Researcher: A phenylalanine stands out near the C-terminus of our target, a bacterial phosphatase, and an 87-residue minibinder is modelled against it.

The target sequence: MSKQLIDKIKKGIVVFDIDGVLAAYEFGEDCHYAAVWEEAFKSETDNPYCQIHPLPKLQQFIQEMNPENVYVCSVASPFEMDAKRGFVTRNYAIRKENILFVEEKSKKIDILKQIKEERGEKQIAIVDDTVKTLDQIFNQGGFLTIHISSFFDF

The starting binder: GSARDALLDYADSANLENPRYAQEFLTYMIFIAEIRKRRNPKYAPLLKEALELLKAVKNSKDPKTNKELAEAIKELAEELAEALAKD

The predicted pose of the binder on its target:
Amino acid sequence: MSKQLIDKIKKGIVVFDIDGVLAAYEFGEDCHYAAVWEEAFKSETDNPYCQIHPLPKLQQFIQEMNPENVYVCSVASPFEMDAKRGFVTRNYAIRKENILFVEEKSKKIDILKQIKEERGEKQIAIVDDTVKTLDQIFNQGGFLTIHISSFFDF
Amino acid sequence: GSARDALLDYADSANLENPRYAQEFLTYMIFIAEIRKRRNPKYAPLLKEALELLKAVKNSKDPKTNKELAEAIKELAEELAEALAKD
């Protein structure tokens, strides 16, 4: 079921979101920006991503993949990018050059199309926590869309 | 806290009879319970319930089961919200 799907996508390219996927944060907590908070993102040791936990299941899955086939696509403001990149590289075996940011969710499809053009006929799956985002990506590009709960096969 | 308010708002507004939105909501409850369990073991049984409901939603094959699961998910959300309020 979910395990079979997860084993299949491991053979292609997988693109992960950060918030609600790689970064297990508490739903409903505002980990996002206020003016005071923008200054907090300048600190390497005291930014909002210093307290956020990775998902061990994803750490294992990514460790078992070829690193050239693992990407991140995340919405981020410029002041968030260093903290988000630091969180990912600190917790996951993902190449810095494969961590890609967009200004808004509607731009994620452009990143997926770029990866497809660069990598040819390889299957591309995107993993996200938001049903609306997955539906938009599927409708716009026909990419394989995976909800993060597929990794919760306990 | 704001996690409590977000839980109750989602439970009131989402179409939890749709398995895709049920899975989304259960994921959010799993994150809350997993994080909170690290400091308070009272969240461990709530996490276990959320994971069991997620498995049931993934295996559901008919609308009657989906409706029963949606009601169970709302009940779990209320239990988790109550636990958060006591912190």
């Amino acid at each position: 079921m979910s395990k079979q799907l997860i084993d299949k996508i491991k053979k292609g390219i997988v693109v992960f979101d950060i918030d609600g996927v790689l970064a297990a944060y508490e739903f409903g907590e505002d980990c996002h920006y206020a003016a005071v908070w923008e200054e907090a993102f300048k600190s390497e040791t005291d930014n909002p991503y210093c307290q956020i936990h990775p998902l061990p299941k994803l750490q294992q899955f990514i460790q078992e993949m070829n690193p050239e086939n693992v990407y991140v696509c995340s919405v981020a403001s410029p002041f968030e990018m260093d903290a988000k990149r630091g969180f990912v590289t600190r917790n996951y075996a993902i190449r810095k050059e494969n961590i890609l940011f967009v200004e808004e969710k509607s731009k994620k499809i452009d990143i997926l199309k770029q990866i497809k053009e660069e990598r040819g006929e390889k299957q591309i799956a995107i993993v996200d926590d938001t049903v609306k985002t997955l539906d938009q990506i599927f409708n716009q590009g026909g990419f394989l869309t995976i909800h993060i709960s597929s990794f919760f096969d306990f | 806290g704001s996690a409590r308010d977000a839980l109750l708002d989602y439970a009131d507004s989402a179409n939890l009879e749709n398995p895709r939105y049920a899975q989304e909501f259960l994921t959010y409850m799993i994150f809350i319970a997993e994080i909170r369990k690290r400091r308070n073991p009272k969240y461990a049984p709530l996490l276990k319930e959320a994971l069991e409901l997620l498995k049931a939603v993934k295996n559901s094959k008919d609308p009657k089961t989906n409706k029963e699961l949606a009601e169970a998910i709302k009940e779990l959300a209320e239990e988790l919200a109550e636990a958060l309020a006591k912190d």

Modeller: That residue is the target's Phe152, and the binder's second helix lies across it and the loop around the target's Phe27. All structures and outcomes here are computed, with nothing measured in a lab.

Researcher: Does R36F/K58R improve binding over the starting design?

Modeller: No, predicted binding declines sharply, and no reliable pose emerges. The binder's Arg36 forms a salt bridge with the target's Glu26, which phenylalanine cannot do. Its Lys58 hydrogen-bonds to the target's Ser2 and Ser149 backbone, where bulkier arginine may fit differently.

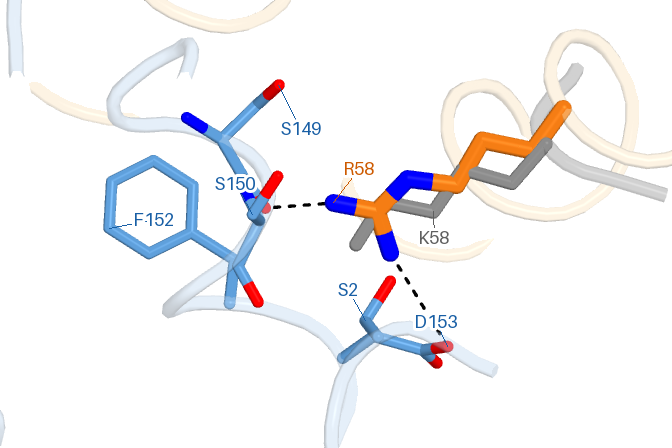
K58R near the target's Ser2 and Ser149, with the old side chain gray, the new orange and target residues blue. Dashes in these pictures mark polar contacts in a single prediction; some don't hold up in repeat predictions, and the text doesn't count them.

Researcher: Give me a call on T27D/Y28F/R38A: keep, cut or indifferent?

Modeller: Cut; predicted binding is far worse, with no dependable placement. Aspartate puts charge where the binder's Thr27 rests on the target's Phe152. The other substitutions remove Tyr28's hydrogen bond to the target's Asp129 and Arg38's to its His53.

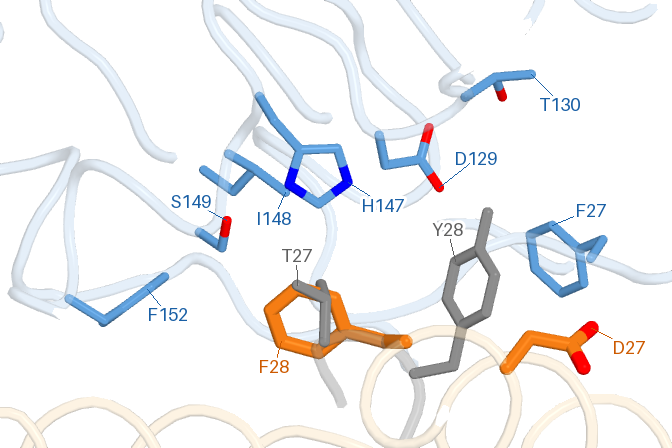
Y28F and T27D beside the target's Phe27, Asp129 and Phe152.

Researcher: Does R38T/L54K/L84I weaken binding?

Modeller: Yes, greatly, in the prediction, and the pose is uncertain. The binder's Leu54, in helix three, sits against the target's Ser149 and Phe152, a patch that probably suits charged lysine poorly. Threonine also lacks Arg38's reach, while Leu84 only grazes the target.

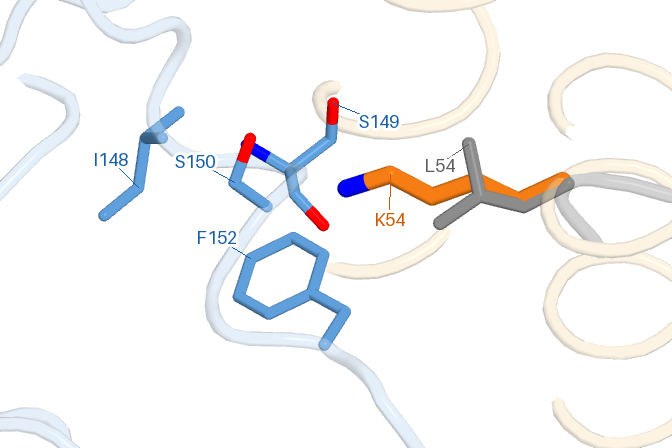
L54K, overlaid on the earlier pose, near the target's Ser149 and Phe152.

Researcher: Characterise the effect of I30V/L84E.

Modeller: Very unfavourable: modelled binding suffers and no clear arrangement remains. Valine shortens the binder's Ile30, which leans on the target's Phe152. Glutamate at binder position 84 may repel the target's nearby Glu26 or unsettle the binder's fourth helix.

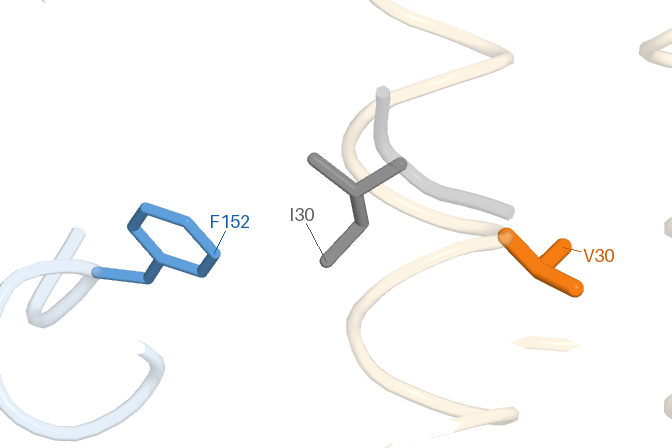
I30V, overlaid on the earlier pose, beside the target's Phe152.

Researcher: Would swapping to the Y28W/F31A/L54N variant improve our hit?

Modeller: No, it is a large predicted setback, without a trustworthy pose. The binder's Phe31 nestles among the target's Gly20, Ala24, Leu55 and Phe152, and alanine would leave that space empty. Tryptophan also enlarges binder position 28, and asparagine makes position 54 polar.

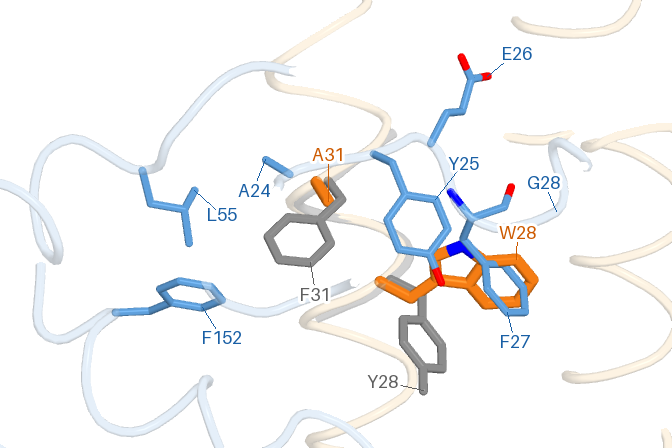
Y28W and F31A, overlaid on the earlier pose, near the target's Phe27, Leu55 and Phe152.

Researcher: Does R20Q/F31L/I35D bind better than the best design so far?

Modeller: No, predicted binding drops steeply and the complex is ill defined. Glutamine gives up the binder's Arg20 salt bridge to the target's Asp135, and leucine replaces Phe31's ring. The binder's Ile35 covers the target's Tyr25 and Glu26, so aspartate there would probably bring like charges together.

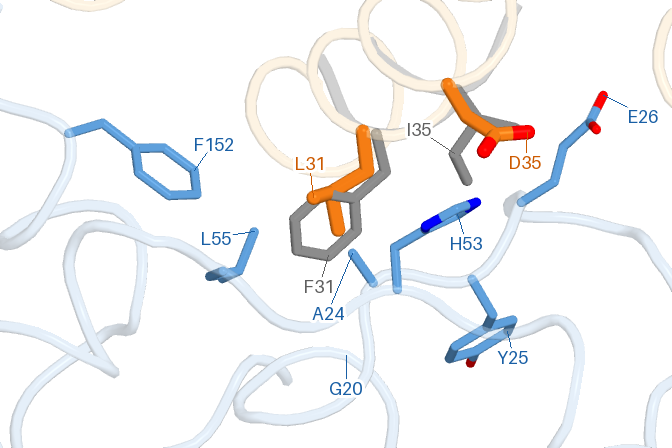
F31L and I35D, overlaid on the earlier pose, near the target's Ala24, Glu26 and Leu55.

Researcher: Keep or cut Y21K/Y28F/R38K?

Modeller: Cut; computed binding is much worse, with no settled pose. The binder's Tyr21 ring no longer covers the target's Val131, and position 28 loses its hydroxyl. Lysine retains Arg38's charge but lacks the flat group that may suit the target's His53.

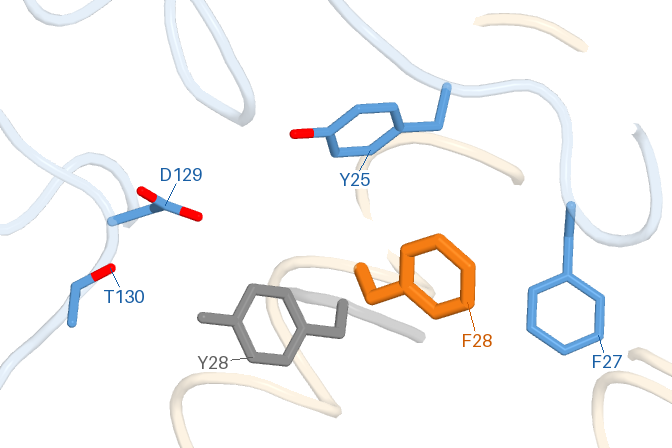
Y28F near the target's Phe27 and Asp129.

Researcher: Does Y28L/R36H weaken binding?

Modeller: Yes, heavily by prediction, leaving the placement in doubt. Leucine at binder position 28 offers neither a ring for the target's Phe27 nor a donor for Asp129. Histidine, short and mostly neutral, is probably a poor stand-in for Arg36 opposite the target's Glu26.

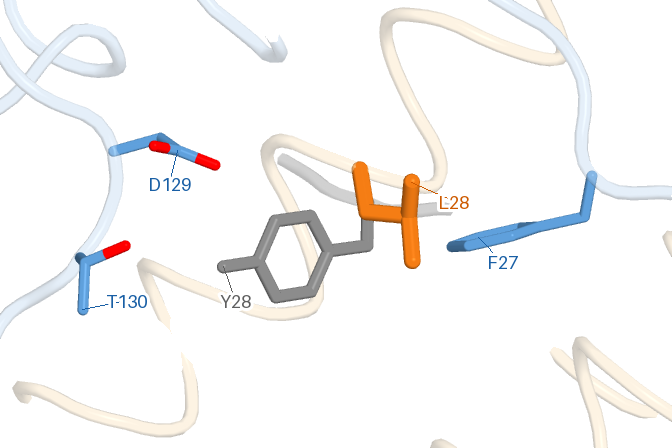
Y28L beside the target's Phe27 and Asp129.

Researcher: What is the effect of S2T/E24D/Y28F?

Modeller: Strongly unfavourable for predicted binding, though a pose survives. The binder's Asp24 keeps glutamate's backbone hydrogen bond and packing with the target's Val131, and adds a bond to His147. Small packing gains appear at the target's Lys132 and Ala24. But the binder's Thr2 loses serine's bond to the target's Gly28 backbone, Phe28 makes no lasting contact, and Tyr10 and Ile32 leave the target's Phe27. I infer that releasing this loop outweighs the gains.

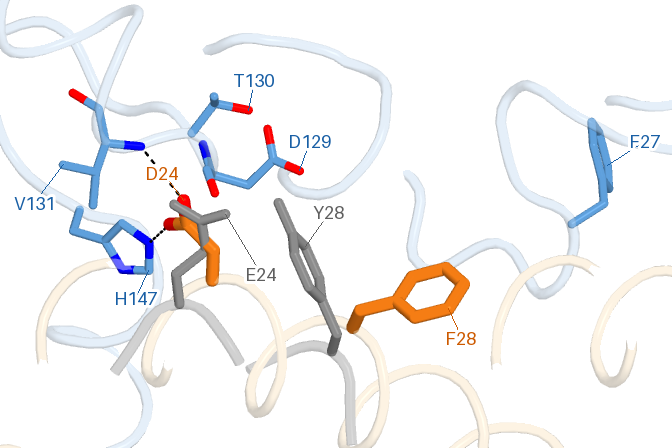
E24D and Y28F near the target's Phe27, Asp129, Val131 and His147.

Researcher: Would E24T/R38H/N59F be an improvement?

Modeller: No, a major predicted setback, with no convincing pose. Threonine may miss the target's Val131 backbone, which the binder's Glu24 bonds to, and histidine may fall short of the target's His53. The binder's Asn59 only brushes the target, so contacts say little about that substitution.

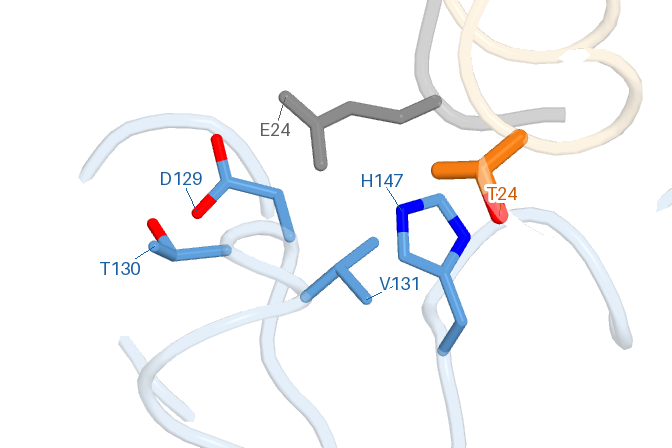
E24T near the target's Thr130, Val131 and His147.

Researcher: Is binding improved in Y10M/Y21L/T27S?

Modeller: No, it is predicted to fall a long way, and the pose is unresolved. The binder gives up rings against the target's Phe27 and Val131, and a methyl against Phe152. Thinner packing at these separate spots could add up.

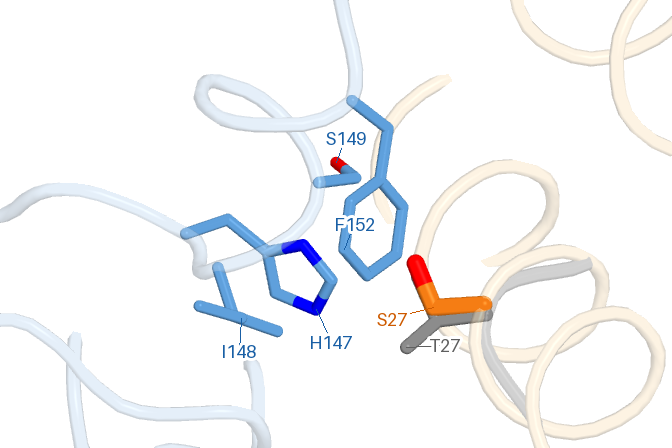
T27S, overlaid on the earlier pose, near the target's His147 and Phe152.

Researcher: What is your call on A3V/Y28H/F31Y?

Modeller: Keep; predicted binding improves, making this the best design so far. The binder's Tyr31 retains phenylalanine's packing, and its hydroxyl adds a hydrogen bond to the target's Gly20 backbone. His28, like tyrosine, touches the target's Phe27 and bonds to Asp129, while Val3 still meets the target's Glu26. The binder's Lys58 also gains a bond to the target's Phe152 backbone. Tyr31's hydroxyl is a plausible cause, but no variant isolates it.

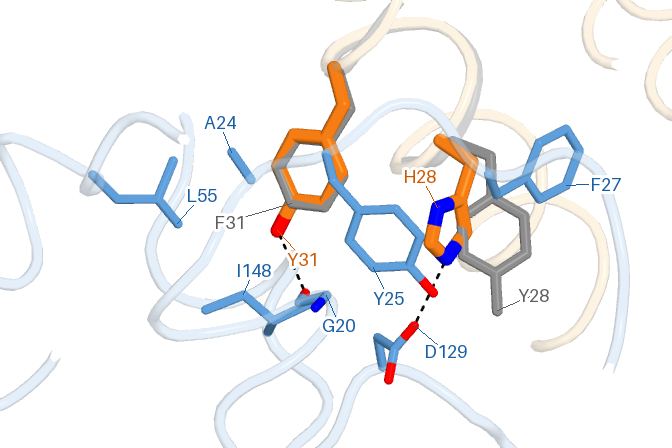
F31Y and Y28H among the target's Gly20, Phe27, Leu55 and Asp129.

Researcher: On that new background, does E24K/I35F weaken binding?

Modeller: Yes, severely in the model, with no credible pose. Lysine reverses the binder's Glu24 charge and cannot accept a hydrogen bond from the target's Val131 backbone. Phenylalanine at binder position 35 may crowd the target's Tyr25 and Glu26.

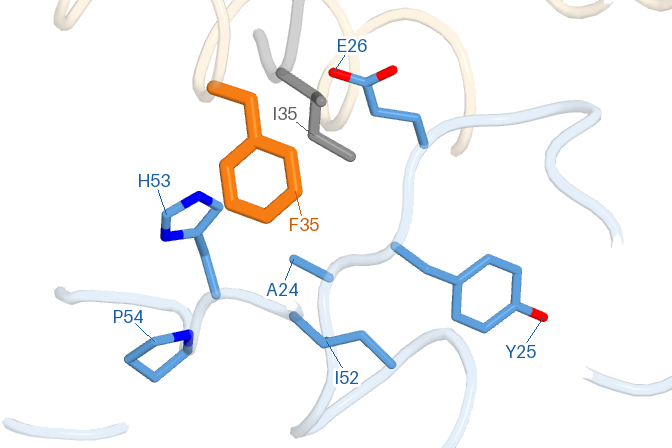
I35F near the target's Tyr25, Glu26 and His53.

Researcher: How would you characterise T27A/I35A?

Modeller: Unfavourable: predicted binding suffers, though the binder stays docked. Its Ala27 only skims the target's Phe152, and Ala35 gives up isoleucine's packing on Tyr25 and Glu26. The binder's Tyr31 gains a bond to the target's Val21 backbone, but Lys58 loses its bond to Phe152. Alanine seems too small at one or both positions.

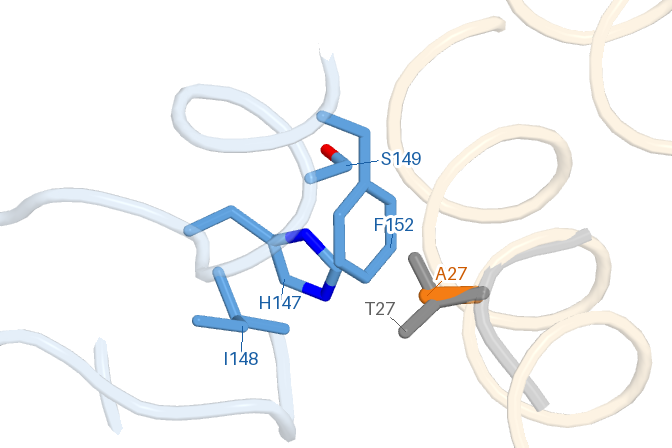
T27A beside the target's His147, Ser149 and Phe152.

Researcher: Would switching to H28N/R36H/R38T help our hit?

Modeller: No, it is a big predicted step back, and the placement is unreliable. Asparagine at binder position 28 could still donate a hydrogen bond, but has no ring for the target's Phe27. The arginines that reach the target's Glu26 and His53 go too.

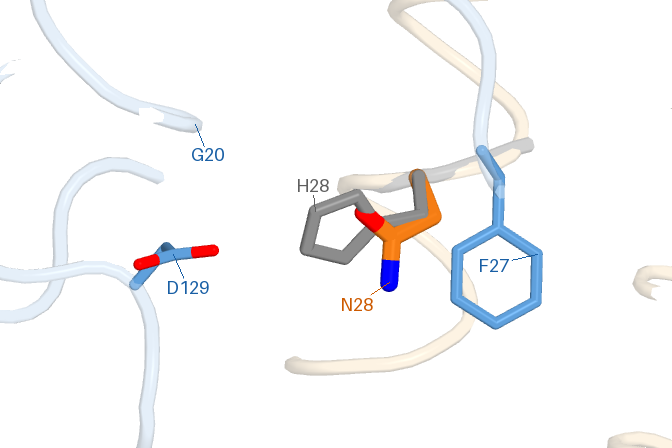
H28N near the target's Phe27 and Asp129.

Researcher: Does S2T/Y31G/L51I improve on the best design so far?

Modeller: No, expected binding declines drastically, with no firm pose. Glycine removes all of the binder's Tyr31 packing and its bond to the target's Gly20, and may loosen the helix. That seems the likeliest cause, since the binder's Ser2 and Leu51 make only glancing contact here.

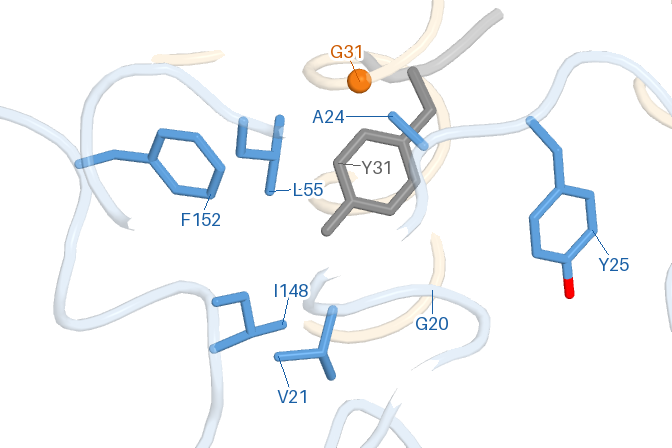
Y31G among the target's Gly20, Ala24, Leu55 and Phe152.

Researcher: Keep, cut or indifferent on Y31L/I35L/R38A?

Modeller: Cut; predicted binding worsens greatly, although a pose remains. The binder's Leu31 hardly meets the pocket tyrosine fills, Ala38 lets go of the target's His53, and Lys58 loses its bond to Phe152. Leu35 shifts from the target's Glu26 to Ala24 and His53, keeping Tyr25. Extra packing by the binder's Val3 and Thr27 apparently cannot compensate.

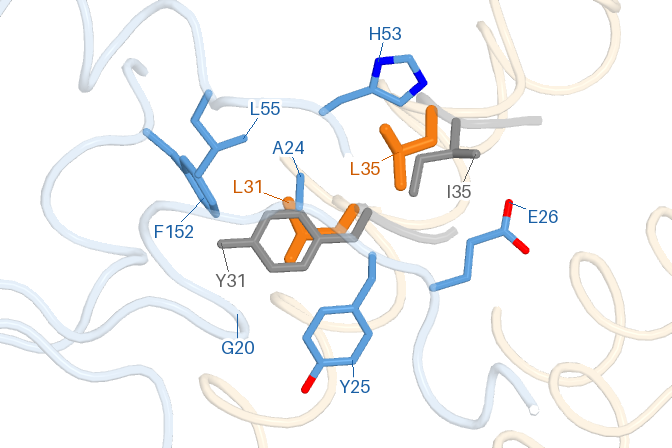
Y31L and I35L near the target's Gly20, Tyr25, His53 and Leu55.

Researcher: Does Q23R/D62S weaken binding?

Modeller: No, it strengthens predicted binding, and both substitutions are carried forward. The binder's Gln23 hydrogen-bonds to the target's Ser149, whereas arginine, longer and richer in donors, also reaches Ser150. Binder position 62, in a loop, has no lasting target contact before or after. Arginine is the likelier contributor, though an indirect effect of serine remains possible.

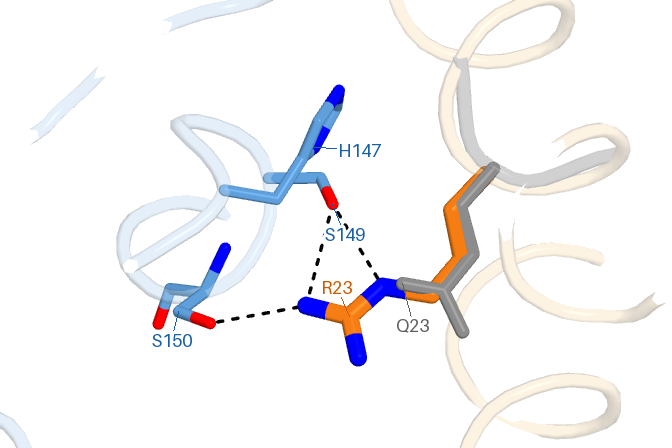
Q23R beside the target's His147, Ser149 and Ser150.

Researcher: Which design is best overall?

Modeller: The one carrying A3V/Q23R/Y28H/F31Y/D62S. Its predicted binding is far better than the start's, with a confidently modelled interface. Its His28 still touches the target's Phe27, but the bond to Asp129 and Lys58's bond to Phe152 do not persist.

Its sequence: GSVRDALLDYADSANLENPRYAREFLTHMIYIAEIRKRRNPKYAPLLKEALELLKAVKNSKSPKTNKELAEAIKELAEELAEALAKD

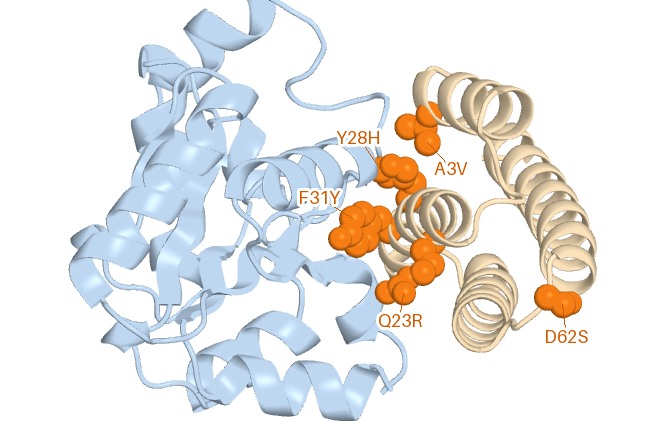
The final complex, target pale blue and binder pale orange, with side chains that differ from the start as orange spheres.

Researcher: So what does this target want from a binder?

Modeller: The predictions favour an aromatic ring at binder position 31, with tyrosine also bonding to the target's Gly20 backbone. They favour Thr27, Ile30 and Leu54 around the target's Phe152, Tyr10 and a polar ring such as His28 against its Phe27, and Ile35 over its Tyr25 and Glu26. The binder's Tyr21 and Glu24 hold the target's Val131.

Around that core they favour long hydrogen-bond donors on the binder: Arg20 for the target's Asp135, Arg23 for Ser149 and Ser150, Arg36 for Glu26, Arg38 for His53, and Lys58 for Ser2 and Ser149. They argue against shrinking the packing residues, putting charge on hydrophobic patches or shortening the arginines. Every variant combines substitutions, so each single preference remains an inference.